Designing a minibinder against the fructose-specific EIIB component

How do you cover a greasy patch that has charges beside it? That was the problem posed by the PTS system fructose-specific EIIB component from Bacillota, where a helical surface bearing methionine and leucines lay near loops carrying arginine, histidine and aspartate.

The target sequence: MGNVPNIVLTRVDNRLIHGQVATNWLKTYNANLCIVADDAVAEDSMQQTLLKLAAGNMQIRFFTIQKTIDIIYKASPSQKIAIICRTPIQVAKLVAGNVPITTVNIGNMHDDEGKKKLQRTVYADAEEIAAMKELIDKGVTVEYRMLPKDHSINMAALL

The starting minibinder, 79 residues long: SPPTPDEALFVRNARELLRLVRAFPPDSRRAKRAREDFRRVMEEDLHVRILRNNGFSEGDMAEIRRGGEIAAREGYRPQ

This is the structural model for those sequences.
């Protein structure tokens, strides 16, 4: 039986799941499964432990980018999936791998050497900017909102 | 109250990381990795509270905090 996964949220946050921010996002979008798609975290039991504590009672899975691509079409129709990535580069890889993402929420992208400030909580280097442009070119809406109630800003104008 | 299974696992992992930092040279991969984990622990008040509630002394917590500060300065990035 063919199955198009029900991906209700895709969010970029360099801290992945922290405080109540990711939890509020998961509740607002009525997610019942959270996939943290990050190659480093998929192999790191300590980071998984910290993220699981932050996620509370949410069903959570830790997959590499490739594993996410490999299994996403096996999701049941009852699963309302949130995908959390650390960077927009990871989201671009998911989209290139045919994961049916239509909108990406950019929440946090931390400052570092060589990064340009795009929003209060969003700093991006050239590679991250290129990834967001690639997503936009493929018809994916890339928005900035820190909290679900914030006004949405279309990132296309800022890149 | 007793810790949940996830809290107990976290507490055990944090104890092991302290042991590694104390046992290995500061420039070793193991010590550097443990200090990056300390940085992540210190980012969330929840994690700090769990450790304090489960037998980590103020000396233990000061060591974890210092290790996290060193890791932040060194710029470790797992991506």
């Amino acid at each position: 039986m063919g199955n198009v996964p029900n991906i209700v949220l895709t969010r970029v946050d360099n801290r992945l799941i922290h405080g109540q921010v990711a939890t509020n996002w998961l509740k607002t979008y009525n997610a019942n499964l959270c996939i943290v798609a990050d190659d480093a975290v998929a192999e790191d039991s300590m980071q998984q432990t910290l993220l699981k504590l932050a996620a509370g009672n949410m069903q959570i899975r830790f997959f590499t980018i490739q594993k996410t691509i490999d299994i996403i079409y096996k999701a049941s129709p009852s699963q309302k999936i949130a995908i959390i990535c650390r960077t927009p580069i990871q989201v671009a890889k998911l989209v290139a791998g045919n994961v049916p993402i239509t909108t990406v929420n950019i929440g946090n992208m931390h400052d570092d050497e060589g990064k340009k400030k795009l929003q209060r909580t969003v700093y991006a280097d050239a590679e991250e900017i290129a990834a967001m442009k690639e997503l936009i070119d493929k018809g994916v809406t890339v928005e900035y909102r820190m909290l679900p109630k914030d006004h949405s800003i279309n990132m296309a104008a800022l890149l | 109250s007793p810790p949940t299974p996830d809290e107990a696992l976290f507490v055990r992992n944090a104890r092991e990381l302290l042991r590694l930092v104390r046992a290995f040279p500061p420039d070793s991969r193991r010590a550097k990795r443990a200090r990056e984990d300390f940085r992540r622990v210190m980012e969330e008040d929840l994690h700090v509270r769990i450790l304090r509630n489960n037998g980590f002394s103020e000396g233990d917590m000061a060591e974890i905090r210092r290790g996290g500060e060193i890791a932040a300065r060194e710029g470790y990035r797992p991506q």

All the structures and binding outcomes here were predicted by computer, and none was measured at the bench. A script chose the swaps and applied each set to the best design so far, which I'll call the template.

1. The first design combined D6I with R40P, and it ranked far lower than the start. Binder Asp6 had formed a salt bridge with target Lys52, and binder Arg40 a hydrogen bond with target Gln47. Neither new side chain could do that, and proline may also have distorted the binder's second helix. With no reliable placement of the binder, the causes could not be separated.

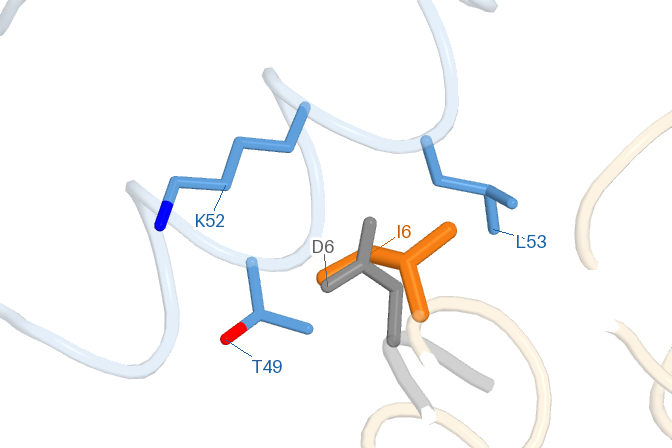
D6I is shown near target Thr49, Lys52 and Leu53, with the old side chain gray, the new one orange and target residues blue. These views use one predicted model apiece and draw its polar contacts as dashes; the text follows the consensus of the predictions, so the two can differ.

2. E7V and L9K, in the first helix, were predicted to impair binding. The original residues had only grazed target Leu53 and Thr49, respectively. Such light contacts explained little, and the new complex was too uncertain to interpret.

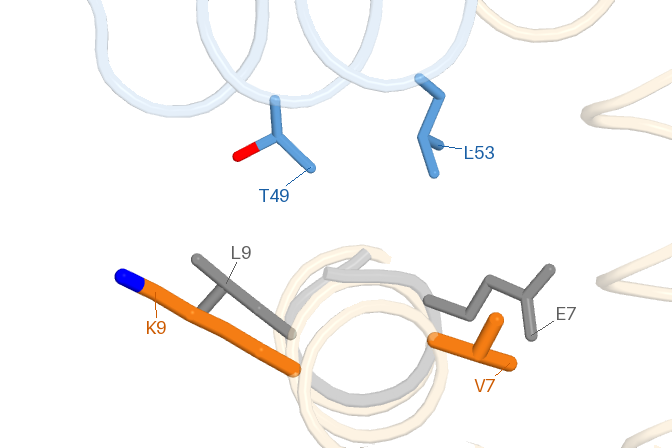
L9K and E7V are overlaid on the template's pose beside target Thr49 and Leu53.

3. Pairing I50L with R77Y gave a design that was inferior by the score. In the binder's third helix, Ile50 had rested against target Leu53, while loop residue Arg77 had paired with target Asp112. Tyrosine lacked the charge for that pairing, a possible cost, although no dependable arrangement emerged to inspect.

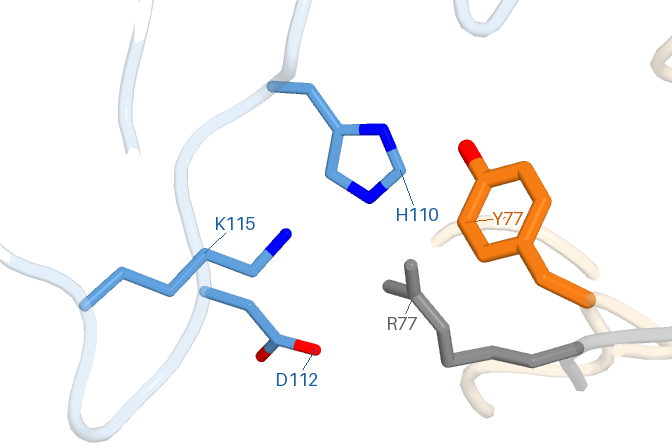
R77Y appears with target His110, Asp112 and Lys115.

4. R40Y with H47I was expected to reduce affinity. Binder Arg40 had hydrogen-bonded to target Gln47, and binder His47 to the backbone of target Leu50. Isoleucine's side chain could offer no such bond, which may have mattered, but the binder's position was unresolved. The starting design remained the template.

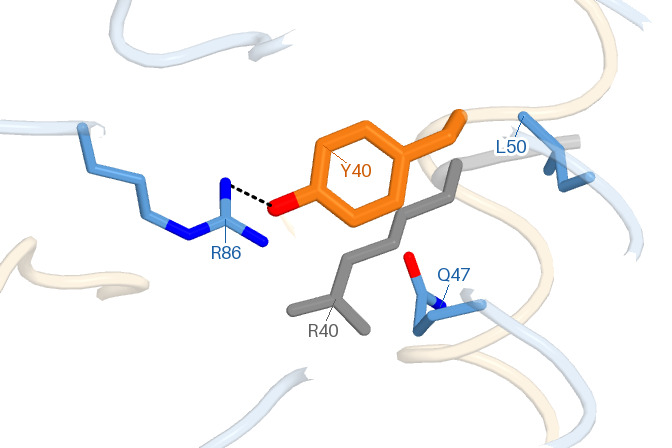
R40Y is drawn among target Gln47, Leu50 and Arg86.

5. With D37F and H47Y, the design was predicted to bind far more tightly. In the second helix, binder Asp37 had sat against target Met46, close to the like charge of target Asp44. Phenylalanine removed that charge and reached both Met46 and Leu50 on the target. Binder Tyr47 preserved histidine's backbone hydrogen bond and its contacts with target Leu50 and Leu53. Nearby, binder Leu9 settled against target Thr49, while binder Phe10 lost touch with target Met46 and Thr49. Trading repulsion for nonpolar burial was a plausible explanation, though neither swap was tested alone. Both entered the template.

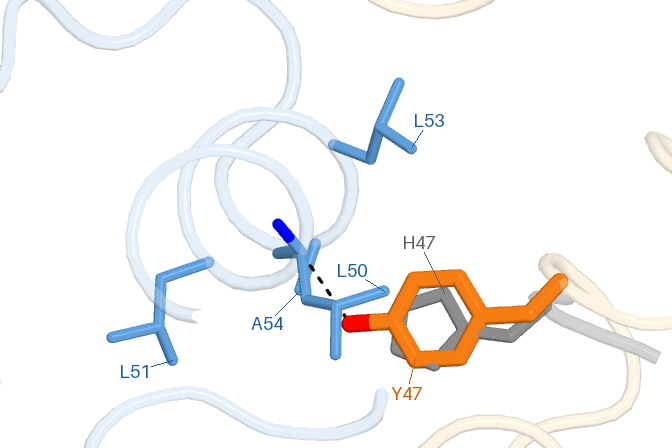
H47Y is seen against target Leu50, Leu51, Leu53 and Ala54.

6. Next came E7D and L9V, which ranked lower than the new template. Both shortened a side chain while keeping its character. Binder Asp7 still brushed target Leu53, and binder Val9 still met target Thr49, so the contacts left the decline unexplained.

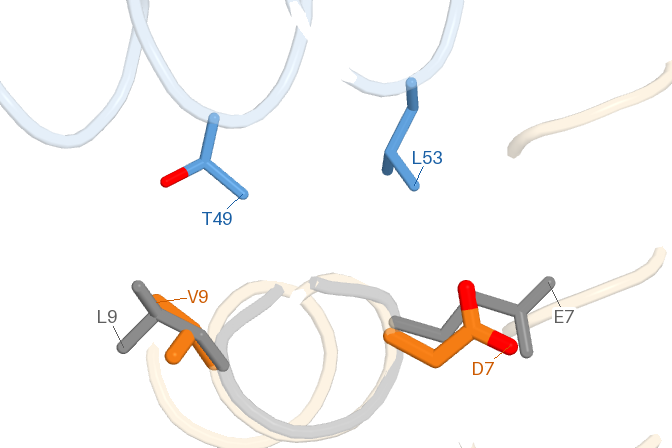
L9V and E7D are shown with target Thr49 and Leu53.

7. Together, L9P, E44D and L46Y were predicted to impair binding greatly. Binder Glu44 had leaned on target His18, whereas aspartate formed a salt bridge with target Arg15. Binder Tyr46 kept leucine's contact with target Leu53, but binder Pro9 scarcely reached target Thr49. Proline, lacking a backbone amide hydrogen, may have unsettled the first helix.

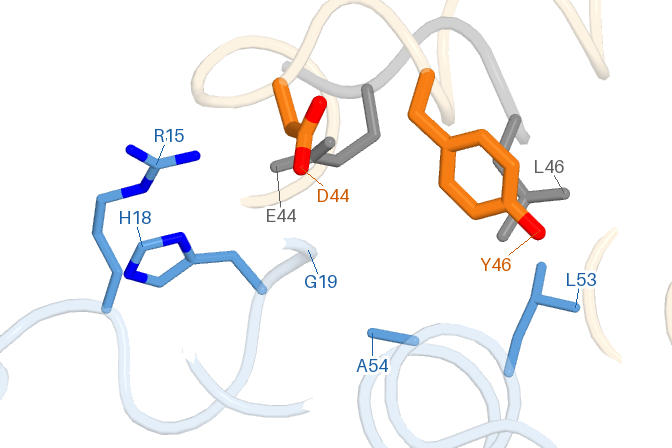
E44D and L46Y appear alongside target Arg15, His18, Gly19, Leu53 and Ala54.

8. F24A, E36F and R40I were expected to enhance affinity. Binder positions 24 and 36 had no lasting contact with the target before or after. Binder Ile40 gave up arginine's hydrogen bond to target Gln47 but stayed against target Leu50, perhaps suiting that nonpolar neighbour better. Elsewhere, salt bridges returned between binder Arg33 and target Asp44 and between binder Arg77 and target Asp112, and binder Asp6 reached target Leu53. No single swap could claim the credit, and all three were carried forward.

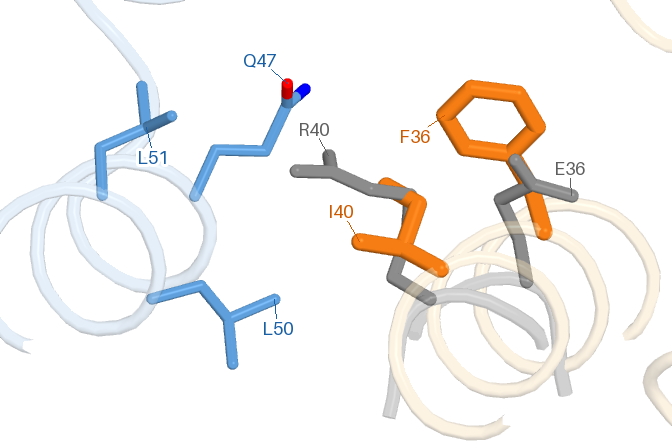
R40I and E36F are drawn with target Gln47, Leu50 and Leu51.

9. The design carrying L17N and Y47M was far inferior by the score. In the first helix, binder Leu17 had covered target Met46, and the polar asparagine let go of it. Binder Met47 still touched target Leu50 and Leu53, but without tyrosine's hydrogen bond. Either loss could have contributed, as could lost contacts elsewhere, including that of binder Asn13 with target Met46.

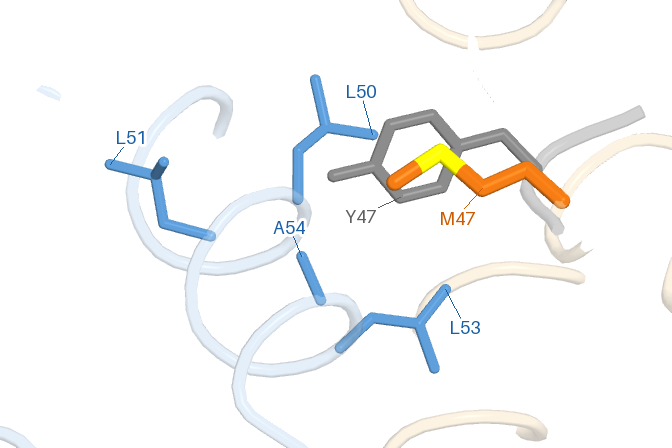
Y47M is shown beside target Leu50, Leu51, Leu53 and Ala54.

10. I40R and Y47F yielded a design predicted to bind more weakly. Both positions kept their contacts with the target's leucines, but phenylalanine lacked the hydroxyl that had bonded to the backbone of target Leu50. That suggested a useful hydrogen bond, although returning a charge to binder position 40 may also have hurt.

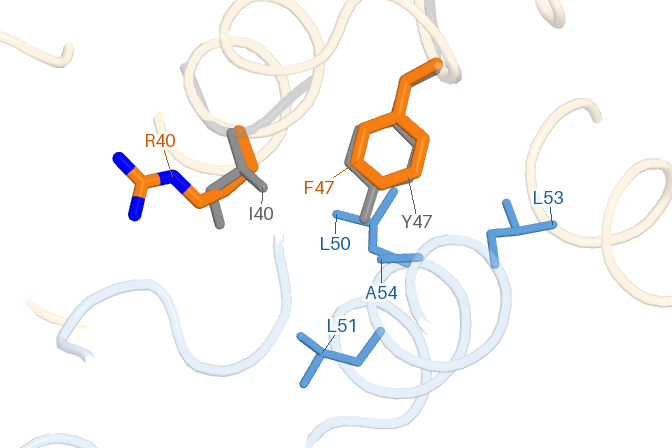
Y47F and I40R appear near target Leu50, Leu51, Leu53 and Ala54.

11. L17A with E44Q ranked far lower. Binder Ala17 fell short of target Met46. In the binder's loop, Gln44 stayed against target His18 and hydrogen-bonded to the backbone of target Ile17 and Gly19, but lost glutamate's salt bridge to target Arg15. The added hydrogen bond apparently could not offset the combined losses.

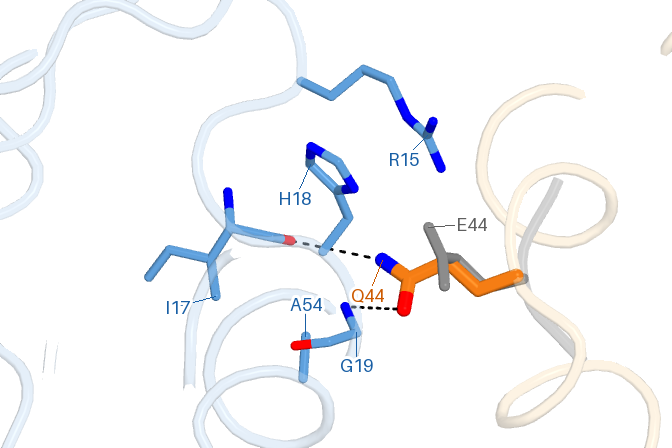
E44Q is seen with target Arg15, Ile17, His18, Gly19 and Ala54.

12. The adjacent swaps E43D and E44P were expected to reduce affinity sharply. Both binder glutamates had formed salt bridges with target Arg15. Shortening one and replacing the other with a rigid, uncharged residue may have dismantled this polar anchor, though the resulting complex could not be modelled with confidence.

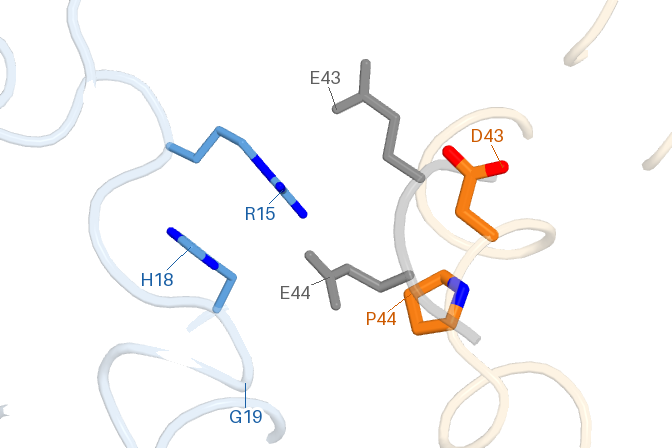
E44P and E43D are drawn by target Arg15, His18 and Gly19.

13. L17M and I50V were predicted to impair binding. Binder Met17 still met target Met46, and binder Val50, like isoleucine before it, only skimmed target Leu53. The swapped sites offered no clear explanation, but salt bridges from binder Glu43 to target Arg15 and from binder Arg77 to target Asp112 disappeared, hinting at a shifted fit.

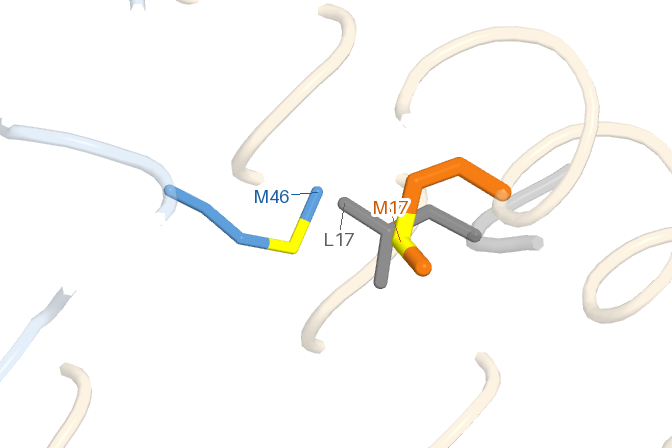
L17M is shown next to target Met46.

14. L9A with F10M was superior by the score. Binder Ala9 retained only a glancing contact with target Thr49, while binder Met10 took over phenylalanine's place against target Leu50 and Leu53. Binder Val41 also gained contact with target Leu50. A smaller residue beside a more flexible one may have let the helices settle more snugly. Both swaps joined the template.

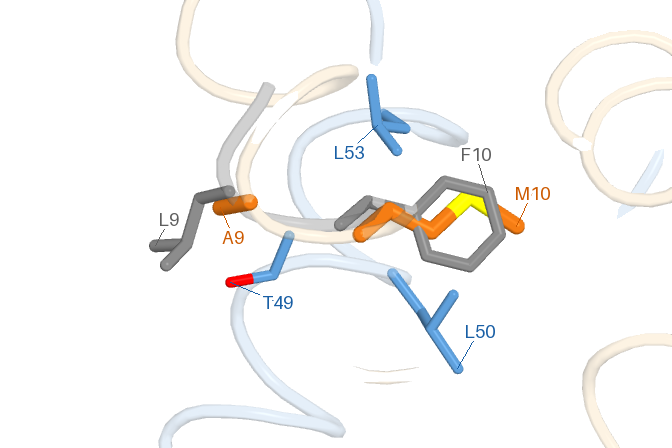
F10M and L9A appear with target Thr49, Leu50 and Leu53.

15. With L17F and R33F, the design was predicted to bind far more weakly. Binder Leu17 had fitted against target Met46, and binder Arg33 had paired with target Asp44. One ring may have crowded the methionine, and the other could not supply a positive charge, but there was no trustworthy complex in which to check.

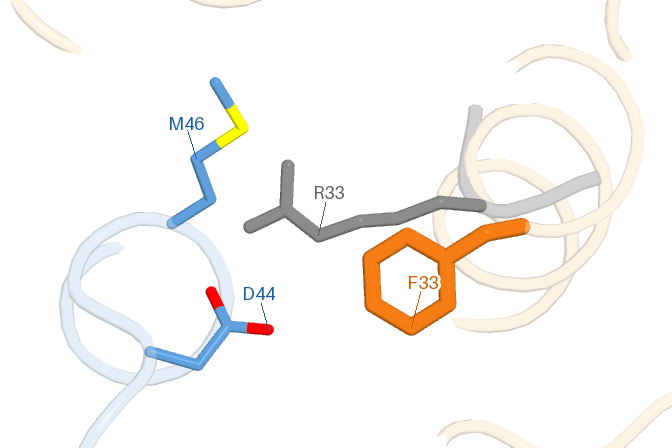
R33F is superimposed on the template's pose near target Asp44 and Met46.

16. D6A, E43V and Y47D ranked far lower, leaving the template unchanged. Binder Asp6 had touched target Lys52 and Leu53, binder Glu43 had engaged target Arg15, and binder Tyr47 had held target Leu50. The new binding geometry was uncertain, but removing a salt bridge and putting a charge beside leucine were both likely costs.

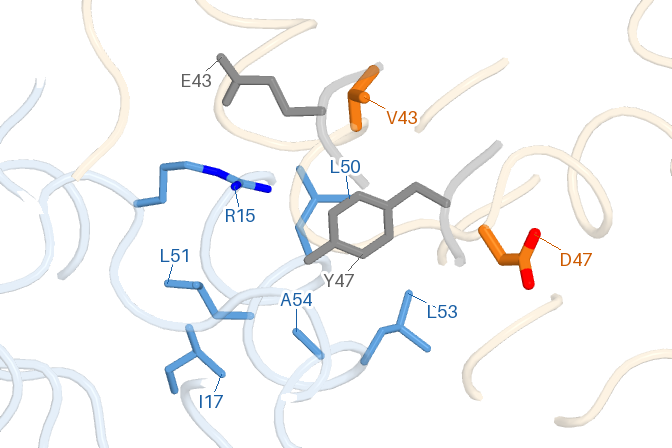
Y47D and E43V are overlaid on the template's pose with target Arg15, Ile17, Leu50, Leu51, Leu53 and Ala54.

The best overall was design 14, which carried L9A, F10M, F24A, E36F, D37F, R40I and H47Y. It ranked far higher than the start, with a confidently predicted interface.

Its sequence: SPPTPDEAAMVRNARELLRLVRAAPPDSRRAKRARFFFRIVMEEDLYVRILRNNGFSEGDMAEIRRGGEIAAREGYRPQ

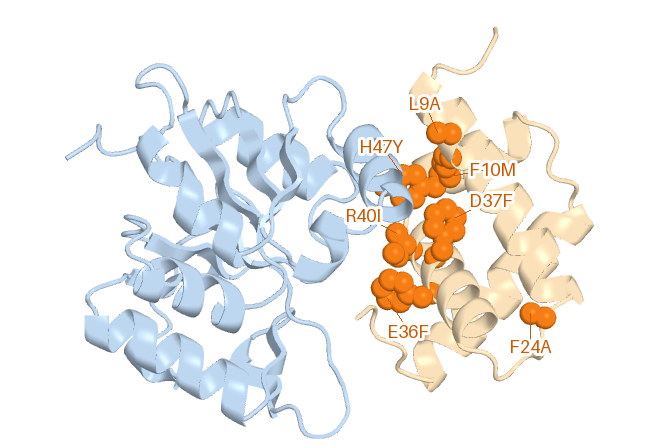
The whole final complex shows the target in pale blue and the binder in pale orange, with side chains that differ from the start as orange spheres.

So what did this target want? The predictions favored nonpolar cover for target Met46, Leu50 and Leu53, supplied by binder Met10, Leu17, Phe37, Ile40, Val41, Leu46 and Ile50. At binder position 47 they favored tyrosine, which combined a ring with a hydrogen bond to the target's backbone. Around that core they favored complementary charges: binder Glu43 and Glu44 for target Arg15, and binder Arg33 for target Asp44.

Because the swaps came in groups, lessons about single positions remained inferences. With that caution, the predictions argued against an acid facing target Asp44, charges on the leucine patch, prolines in the interface helices, replacing binder Leu17, and shortening or neutralizing the glutamates that met target Arg15.